The target is a clostridial homolog of stage 0 sporulation protein A, possibly just one domain of it. The site in question spans helices, strands and the loops between them, and offers a mixture of hydrophobic and charged side chains.

Target sequence: MERCKVMVVDDQLWVRTMLLEALSSSGYLTFGVSNGKDALKMVHQEKPDIALIDMTIPGIDGFTLLAHLKKEKPDVAAIFMSGSSDMEYIDRARREGASGFLVKPFDMEELKSVLEELSTTLDLASRGEDRWEKDSGMGPMIS

The binder is a 113-residue nanobody that starts as: QVQLQESGGGLVQAGGSLRLSCAASGNILSIVAIGWYRQAPGKEREFVAAILFDDRIRYADSVKGRFTISRDNAKNTVYLQMNSLKPEDTAVYYCASGGLGYWGQGTQVTVSS

Computed backbone of the complex, before any changes:
């Protein structure tokens, strides 16, 4: 299997640096950006498999950023990082097509577990030639 | 850590239905996907169905059209509705969060002729 490529989007230098170092040590190809404009450029150039997106990036909300990233690479798997565990916020992340959600503070074992699970899930989809499908044609499932 | 607990297994006649439940607890927001796997005696564990965080769903070909996976986020529970059951569906069913994930203890499903 190719090494999974992870883009980290976080405006705080030490957080970004720490995440990049930890993930690189775990065998991921990693790179970081500090803003939404650079994230869009780098998705086009680097074609990351996974994007870790801090929800508090100045100048753009994370949902808007996700929508733009998916226009560049529709199969990018986005994991939001947020200080908020508000269920309405998490439910919106599901609806907008995020692949996961991490509530700060989270430890590195939690992050690694989420990424390993996601990498395995992406690999399963490609092996069967089946693609993961939304619950299409069913209408609203949320009661 | 995440804990997964299956329930709903049992004995059913061919053509019948069962609904399995998988209740999740612990760091549940770290779960990217929950899936159902099954293992018949003397066979390897095989994939049945999975649901992702964003509600994308995948089924094994052998169960497509007969089984339906769904999720109740308020209860942190994933369901597997199994219809038109066949004797070859007899197995211990496990729910798991993929990868190196967390596994439940399993629930027996037995489909009699």

Both chains are numbered sequentially, without an antibody numbering scheme. Every structure here is a prediction, and every effect on binding is computed from the modelled interface, not measured. Each variant is built on and compared with the parent sequence, the best design up to that point.

What do R56S and I57T do together in the binder's CDR2? The starting design has no reliable pose, so neither old residue has assignable contacts. The variant ranks worse and is dropped. It also lacks a reliable pose, leaving no structural explanation.

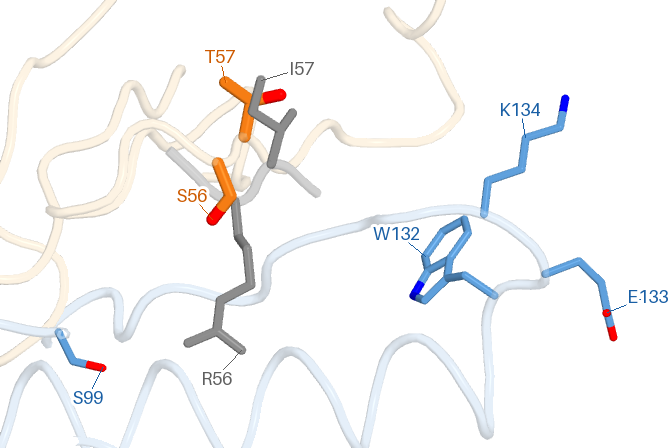
R56S and I57T with target S99, W132, E133 and K134; in the close-ups, old side chains are gray, new ones orange and target residues blue. The close-ups each come from a single predicted structure, whose polar contacts are dashed; the description keeps to bonds found in a majority of the models.

How about L29S in CDR1 with D54N in CDR2, two residues whose partners are likewise unknown? The ranking hardly moves, and the parent stays. Removing a hydrophobic side chain and a negative charge leaves the nanobody's placement uncertain.

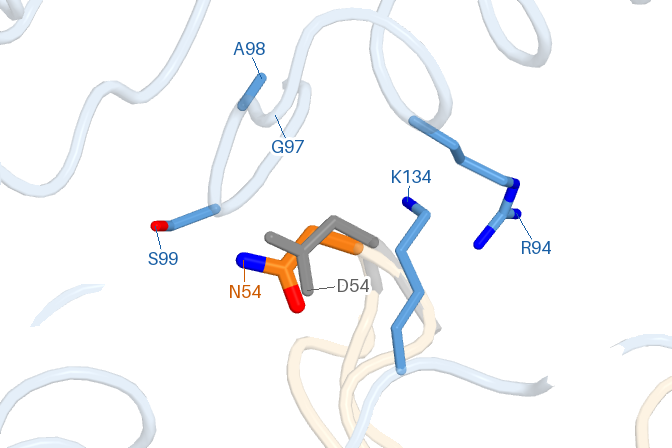
D54N with target R94, G97, A98, S99 and K134.

What if L52V shortens a CDR2 leucine that has no defined contacts? This variant ranks better and becomes the parent sequence. A credible pose appears, with V52 against the target's helical T121 and L122. The compact, branched valine may fit this surface more easily than leucine.

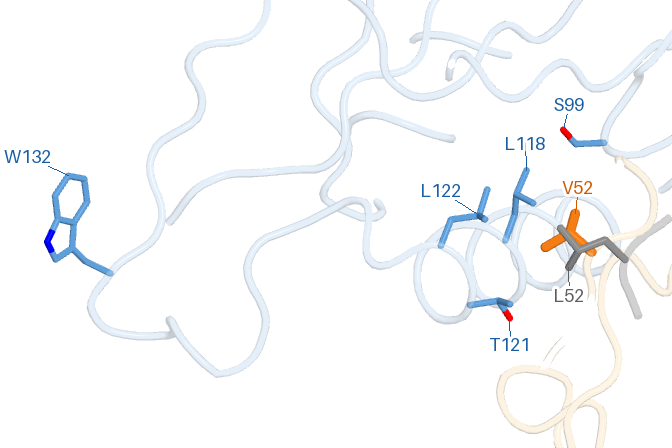
L52V with target S99, L118, T121, L122 and W132.

What follows from R56V? The binder's R56 hydrogen-bonds to the backbone of target D75 and rests on D75 and L122, while lying near the similarly charged K70. The replacement is predicted to weaken binding greatly and is rejected. The pose becomes unreliable. Valine lacks arginine's reach and hydrogen-bond donors, which apparently matter more than any repulsion from K70.

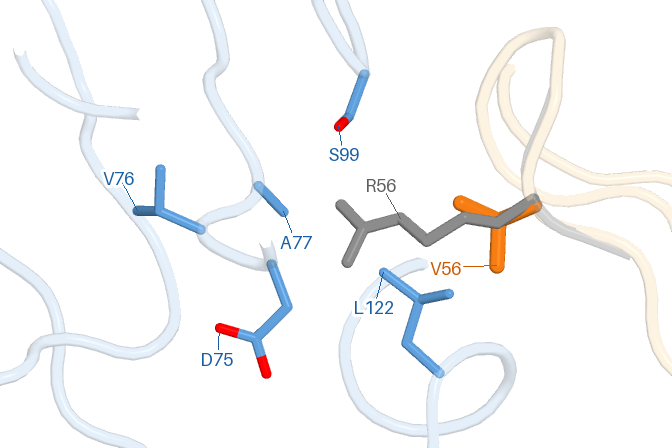
R56V laid onto the parent's pose, with target D75, V76, A77, S99 and L122.

How does the CDR2 pair I57T and R58K fare? I57 has no lasting contact, and R58 hydrogen-bonds to the backbone of target T121. The pair ranks better, and both replacements are carried forward. T57 still has no steady partner, while K58 bonds to the target's T120 backbone and forms a salt bridge with D123. Lysine may place its charge better at this helix end, though neither replacement is tested alone.

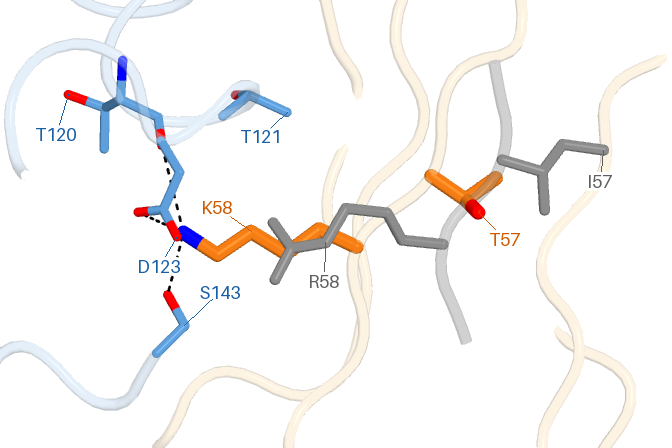
R58K and I57T with target T120, T121, D123 and S143.

What happens with L29V and D54E? The binder's L29 leans on target I90, and its D54 touches and hydrogen-bonds to target S99. Although both replacements are conservative, the variant ranks far worse and is discarded. No dependable pose remains. The longer glutamate might overshoot S99, or valine might sit badly in CDR1; the two effects cannot be separated.

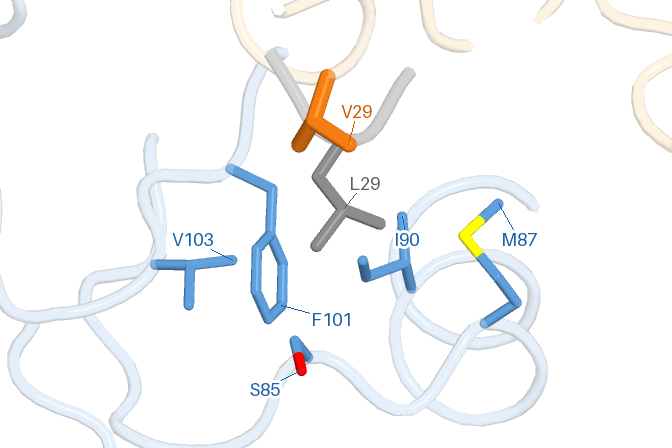
L29V with target S85, M87, I90, F101 and V103.

What does L29S do alone, replacing the leucine that rests on target I90? Predicted binding is essentially unchanged, so leucine stays. S29 only grazes target I90, R94, F101 and V103. However, the backbones of binder I28 and I31 gain hydrogen bonds to target R94, and binder R71 no longer sits close to that like charge. These adjustments may offset the lost packing.

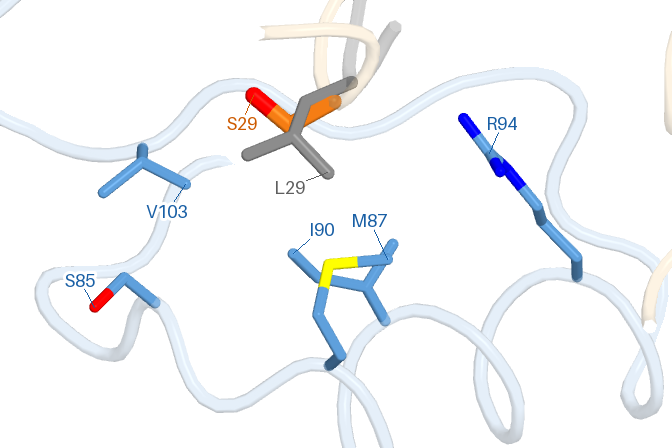
L29S with target S85, M87, I90, R94 and V103.

How do R56M and the CDR3 replacement L100N compare with the parent? R56 contacts target D75 and L122, and the binder's L100 lies against target S113. A far worse ranking rules the variant out, and its placement is uncertain. Methionine is long but cannot reproduce arginine's hydrogen bond, and asparagine gives up hydrophobic surface. Either loss could contribute.

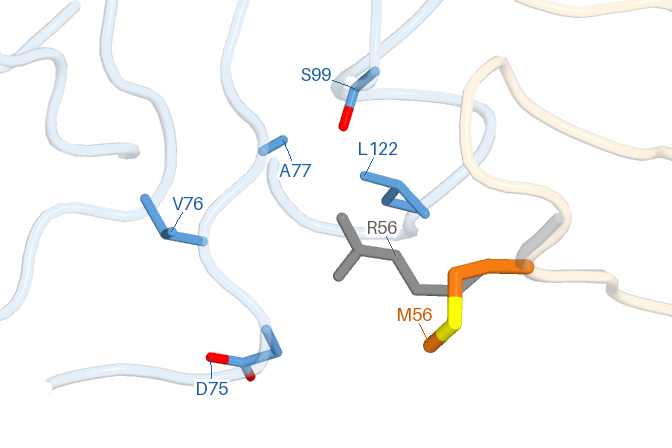
R56M laid onto the parent's pose, with target D75, V76, A77, S99 and L122.

What comes of A33I, which enlarges a CDR1 alanine touching target E117 and T121? It is predicted to strengthen binding and joins the parent sequence. I33 meets target E117 and L118, and the pose shifts. Binder S30 gains a hydrogen bond to the target's V103 backbone, and framework N73 gains one to target R94. Binder V32 and S97 lose their contacts with E117, and R56 stops packing against D75. The benefit may come from this reseating as much as from the added hydrophobic contact.

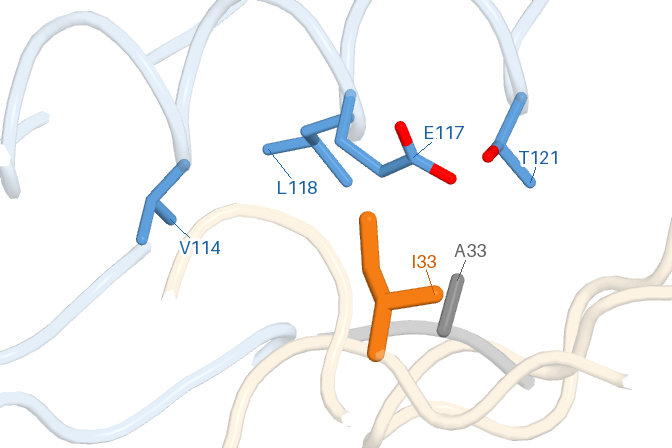
A33I with target V114, E117, L118 and T121.

What is the effect of R56G in this pose? The arginine, still near target K70, hydrogen-bonds to S99 and the D75 backbone and lies on L122. The variant ranks far worse, so R56 stays. With the side chain gone, the model finds no convincing pose, which again suggests that this arginine anchors CDR2.

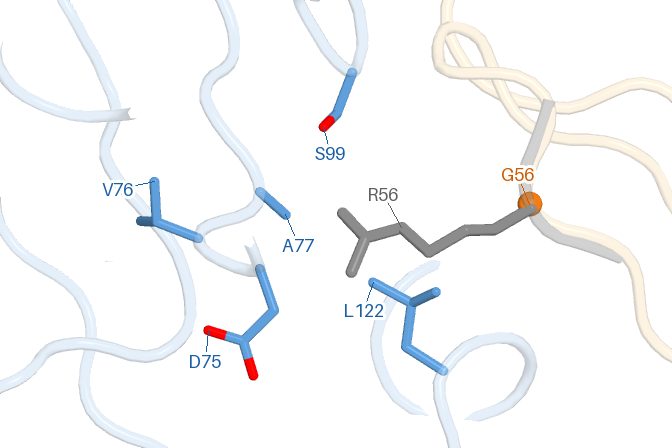
R56G laid onto the parent's pose, with target D75, V76, A77, S99 and L122.

And S30P together with R56L? The binder's S30 touches target L102 and bonds to the V103 backbone, while R56 has the contacts just described. Predicted binding weakens sharply, and the parent is retained. The pose is again unresolved. Leucine cannot make arginine's hydrogen bonds, which could suffice as an explanation, but proline also removes a donor and constrains CDR1.

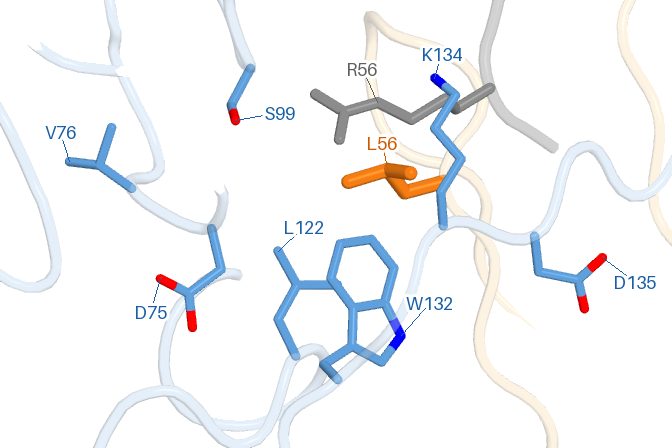
R56L with target D75, V76, S99, L122, W132, K134 and D135.

Where does L29E with A50Y rank? L29 now rests on target V103, and A50 in CDR2 only brushes target T121. The variant ranks far worse and is set aside, with no trustworthy pose. A charge beside the hydrophobic V103 could be costly, as could a tyrosine crowded into alanine's space.

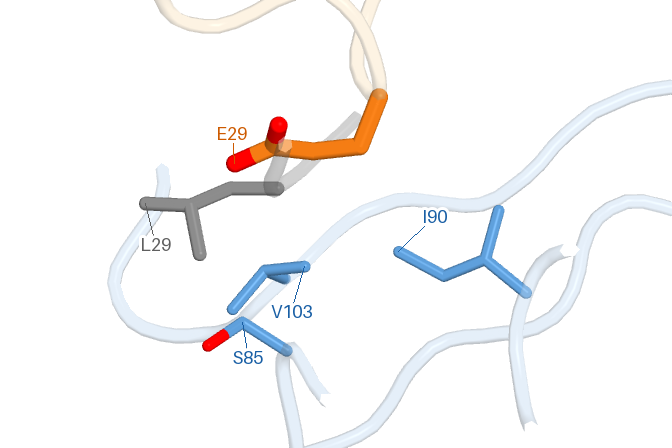
L29E with target S85, I90 and V103.

What does S30I make of the serine's contacts with target L102 and the V103 backbone? It ranks about level with the parent, which keeps serine. I30 loses the hydrogen bond but reaches target L102, F106, E110 and V114. Binder L29 gains a backbone bond to V103, and I33 trades target L118 for T121. Broader packing and the new bond seem only to balance the losses.

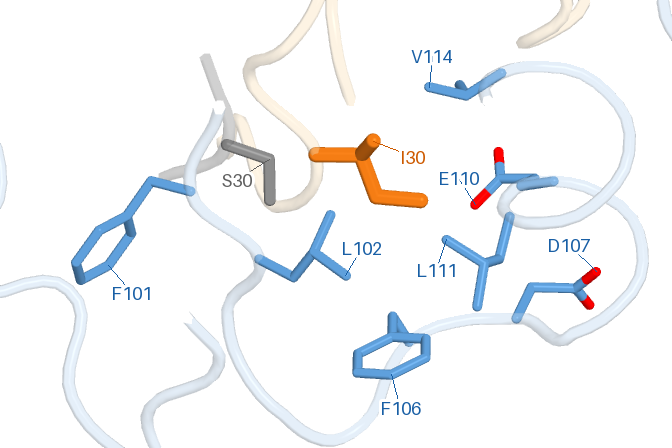
S30I with target F101, L102, F106, D107, E110, L111 and V114.

How does CDR1 respond to L29W and I31Y? L29 contacts target V103, and the backbone of I31 pairs with that of target F101 in a strand. The pair ranks far worse and is not kept. No reliable pose emerges. Tyrosine has the same backbone groups as isoleucine, so the likelier trouble is that one or both rings crowd the loop away from the strand.

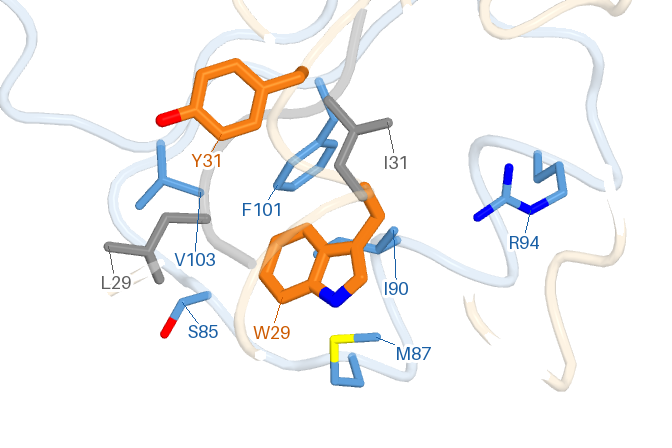
L29W and I31Y laid onto the parent's pose, with target S85, M87, I90, R94, F101 and V103.

What about G99W, at a CDR3 glycine that skims target E110, S113, V114 and E117? This ranks worse, and glycine remains. W99 packs against target S113, but binder L100 loses target V114, and I33 exchanges L118 for T121. The large ring appears to displace its neighbour's hydrophobic contact for little return.

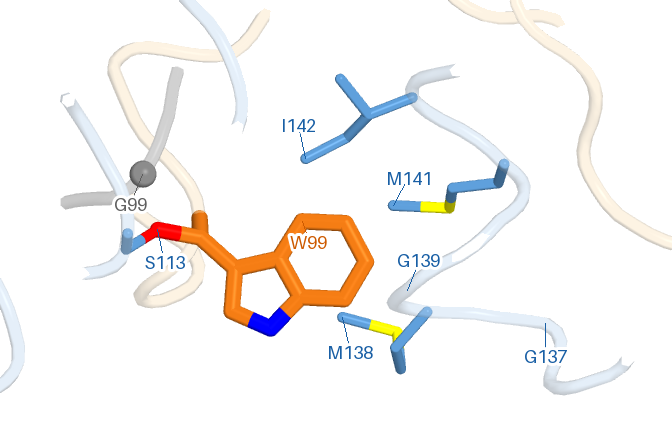
G99W with the old binder laid onto the new pose, showing target S113, G137, M138, G139, M141 and I142.

What does G98K do at the adjacent glycine, which lightly touches target V114 and E117? It ranks far better and enters the parent sequence. Yet K98 only grazes E117, while binder I33 adds target T121 and V32 loses target L118. These contacts do not explain so large a gain. Attraction to the acidic helix face or a less flexible CDR3 may help, but no salt bridge is seen.

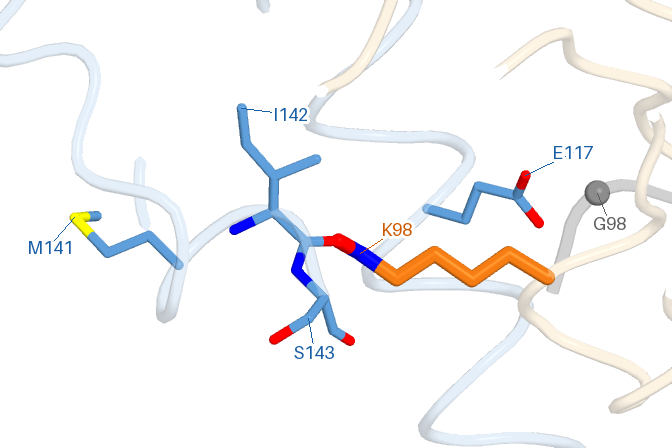
G98K with target E117, M141, I142 and S143.

What results from I33T, when the isoleucine spans target E117, L118 and T121? The ranking is much the same, and isoleucine is retained. T33 touches only E117, but binder V32 picks up L118, V52 picks up T121, and the K98 backbone bonds to E117. Neighbouring residues seem to compensate for the smaller side chain.

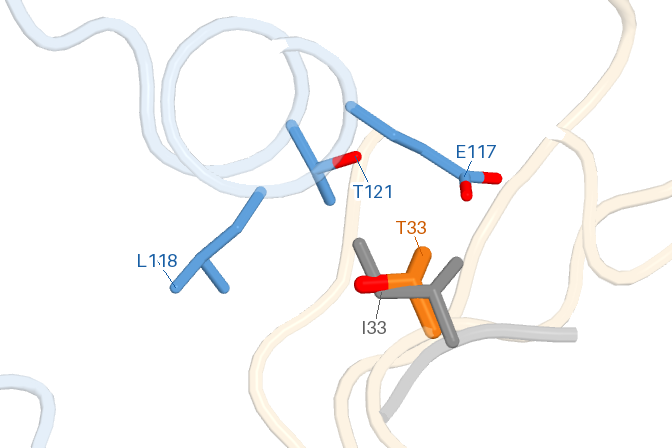
I33T with target E117, L118 and T121.

The best design overall carries A33I, L52V, I57T, R58K and G98K. It ranks far better than the start and has a confidently predicted interface.

Final sequence: QVQLQESGGGLVQAGGSLRLSCAASGNILSIVIIGWYRQAPGKEREFVAAIVFDDRTKYADSVKGRFTISRDNAKNTVYLQMNSLKPEDTAVYYCASKGLGYWGQGTQVTVSS

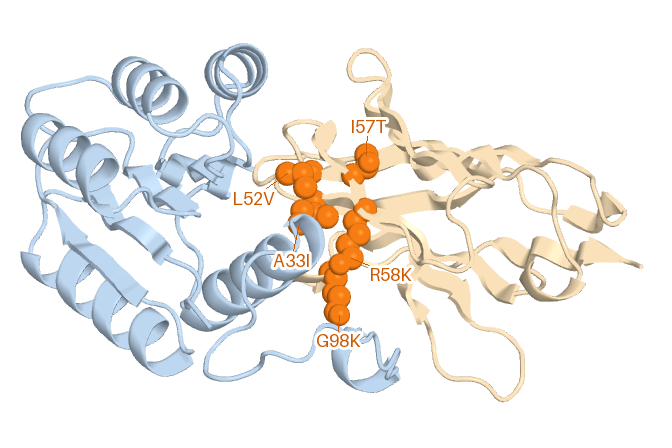
The final complex, with the target pale blue, the binder pale orange and side chains that differ from the start as orange spheres.

Against this target, the predictions favor a CDR1 that lies along the strand from F101 to V103, held by hydrogen bonds from binder S30 and the backbone of I31. Modest hydrophobic side chains cover the surrounding surface: binder V32 meets target L102 and V114, I33 meets E117, L118 and T121, V52 meets L118 and L122, and L100 meets V114. Binder F53, never varied, rests on target I90, A93, R94 and A98 to G100. There is some latitude, since serine at binder position 29, isoleucine at 30 and threonine at 33 each leave the ranking about level.

Among polar contacts, the predictions most clearly favor arginine at binder position 56, reaching target S99 and the D75 backbone. Binder D54 also bonds to S99, N73 bonds to target R94, and K58 pairs with target D123. In CDR3, they favor lysine over glycine at 98, for uncertain reasons, and glycine over tryptophan at 99. They argue against replacing R56 with small or hydrophobic residues. They also suggest caution with aromatic bulk at binder positions 29, 31 and 50, glutamate at 29 or 54, valine at 29, proline at 30 and asparagine at 100, although each of these is tested only as part of a pair.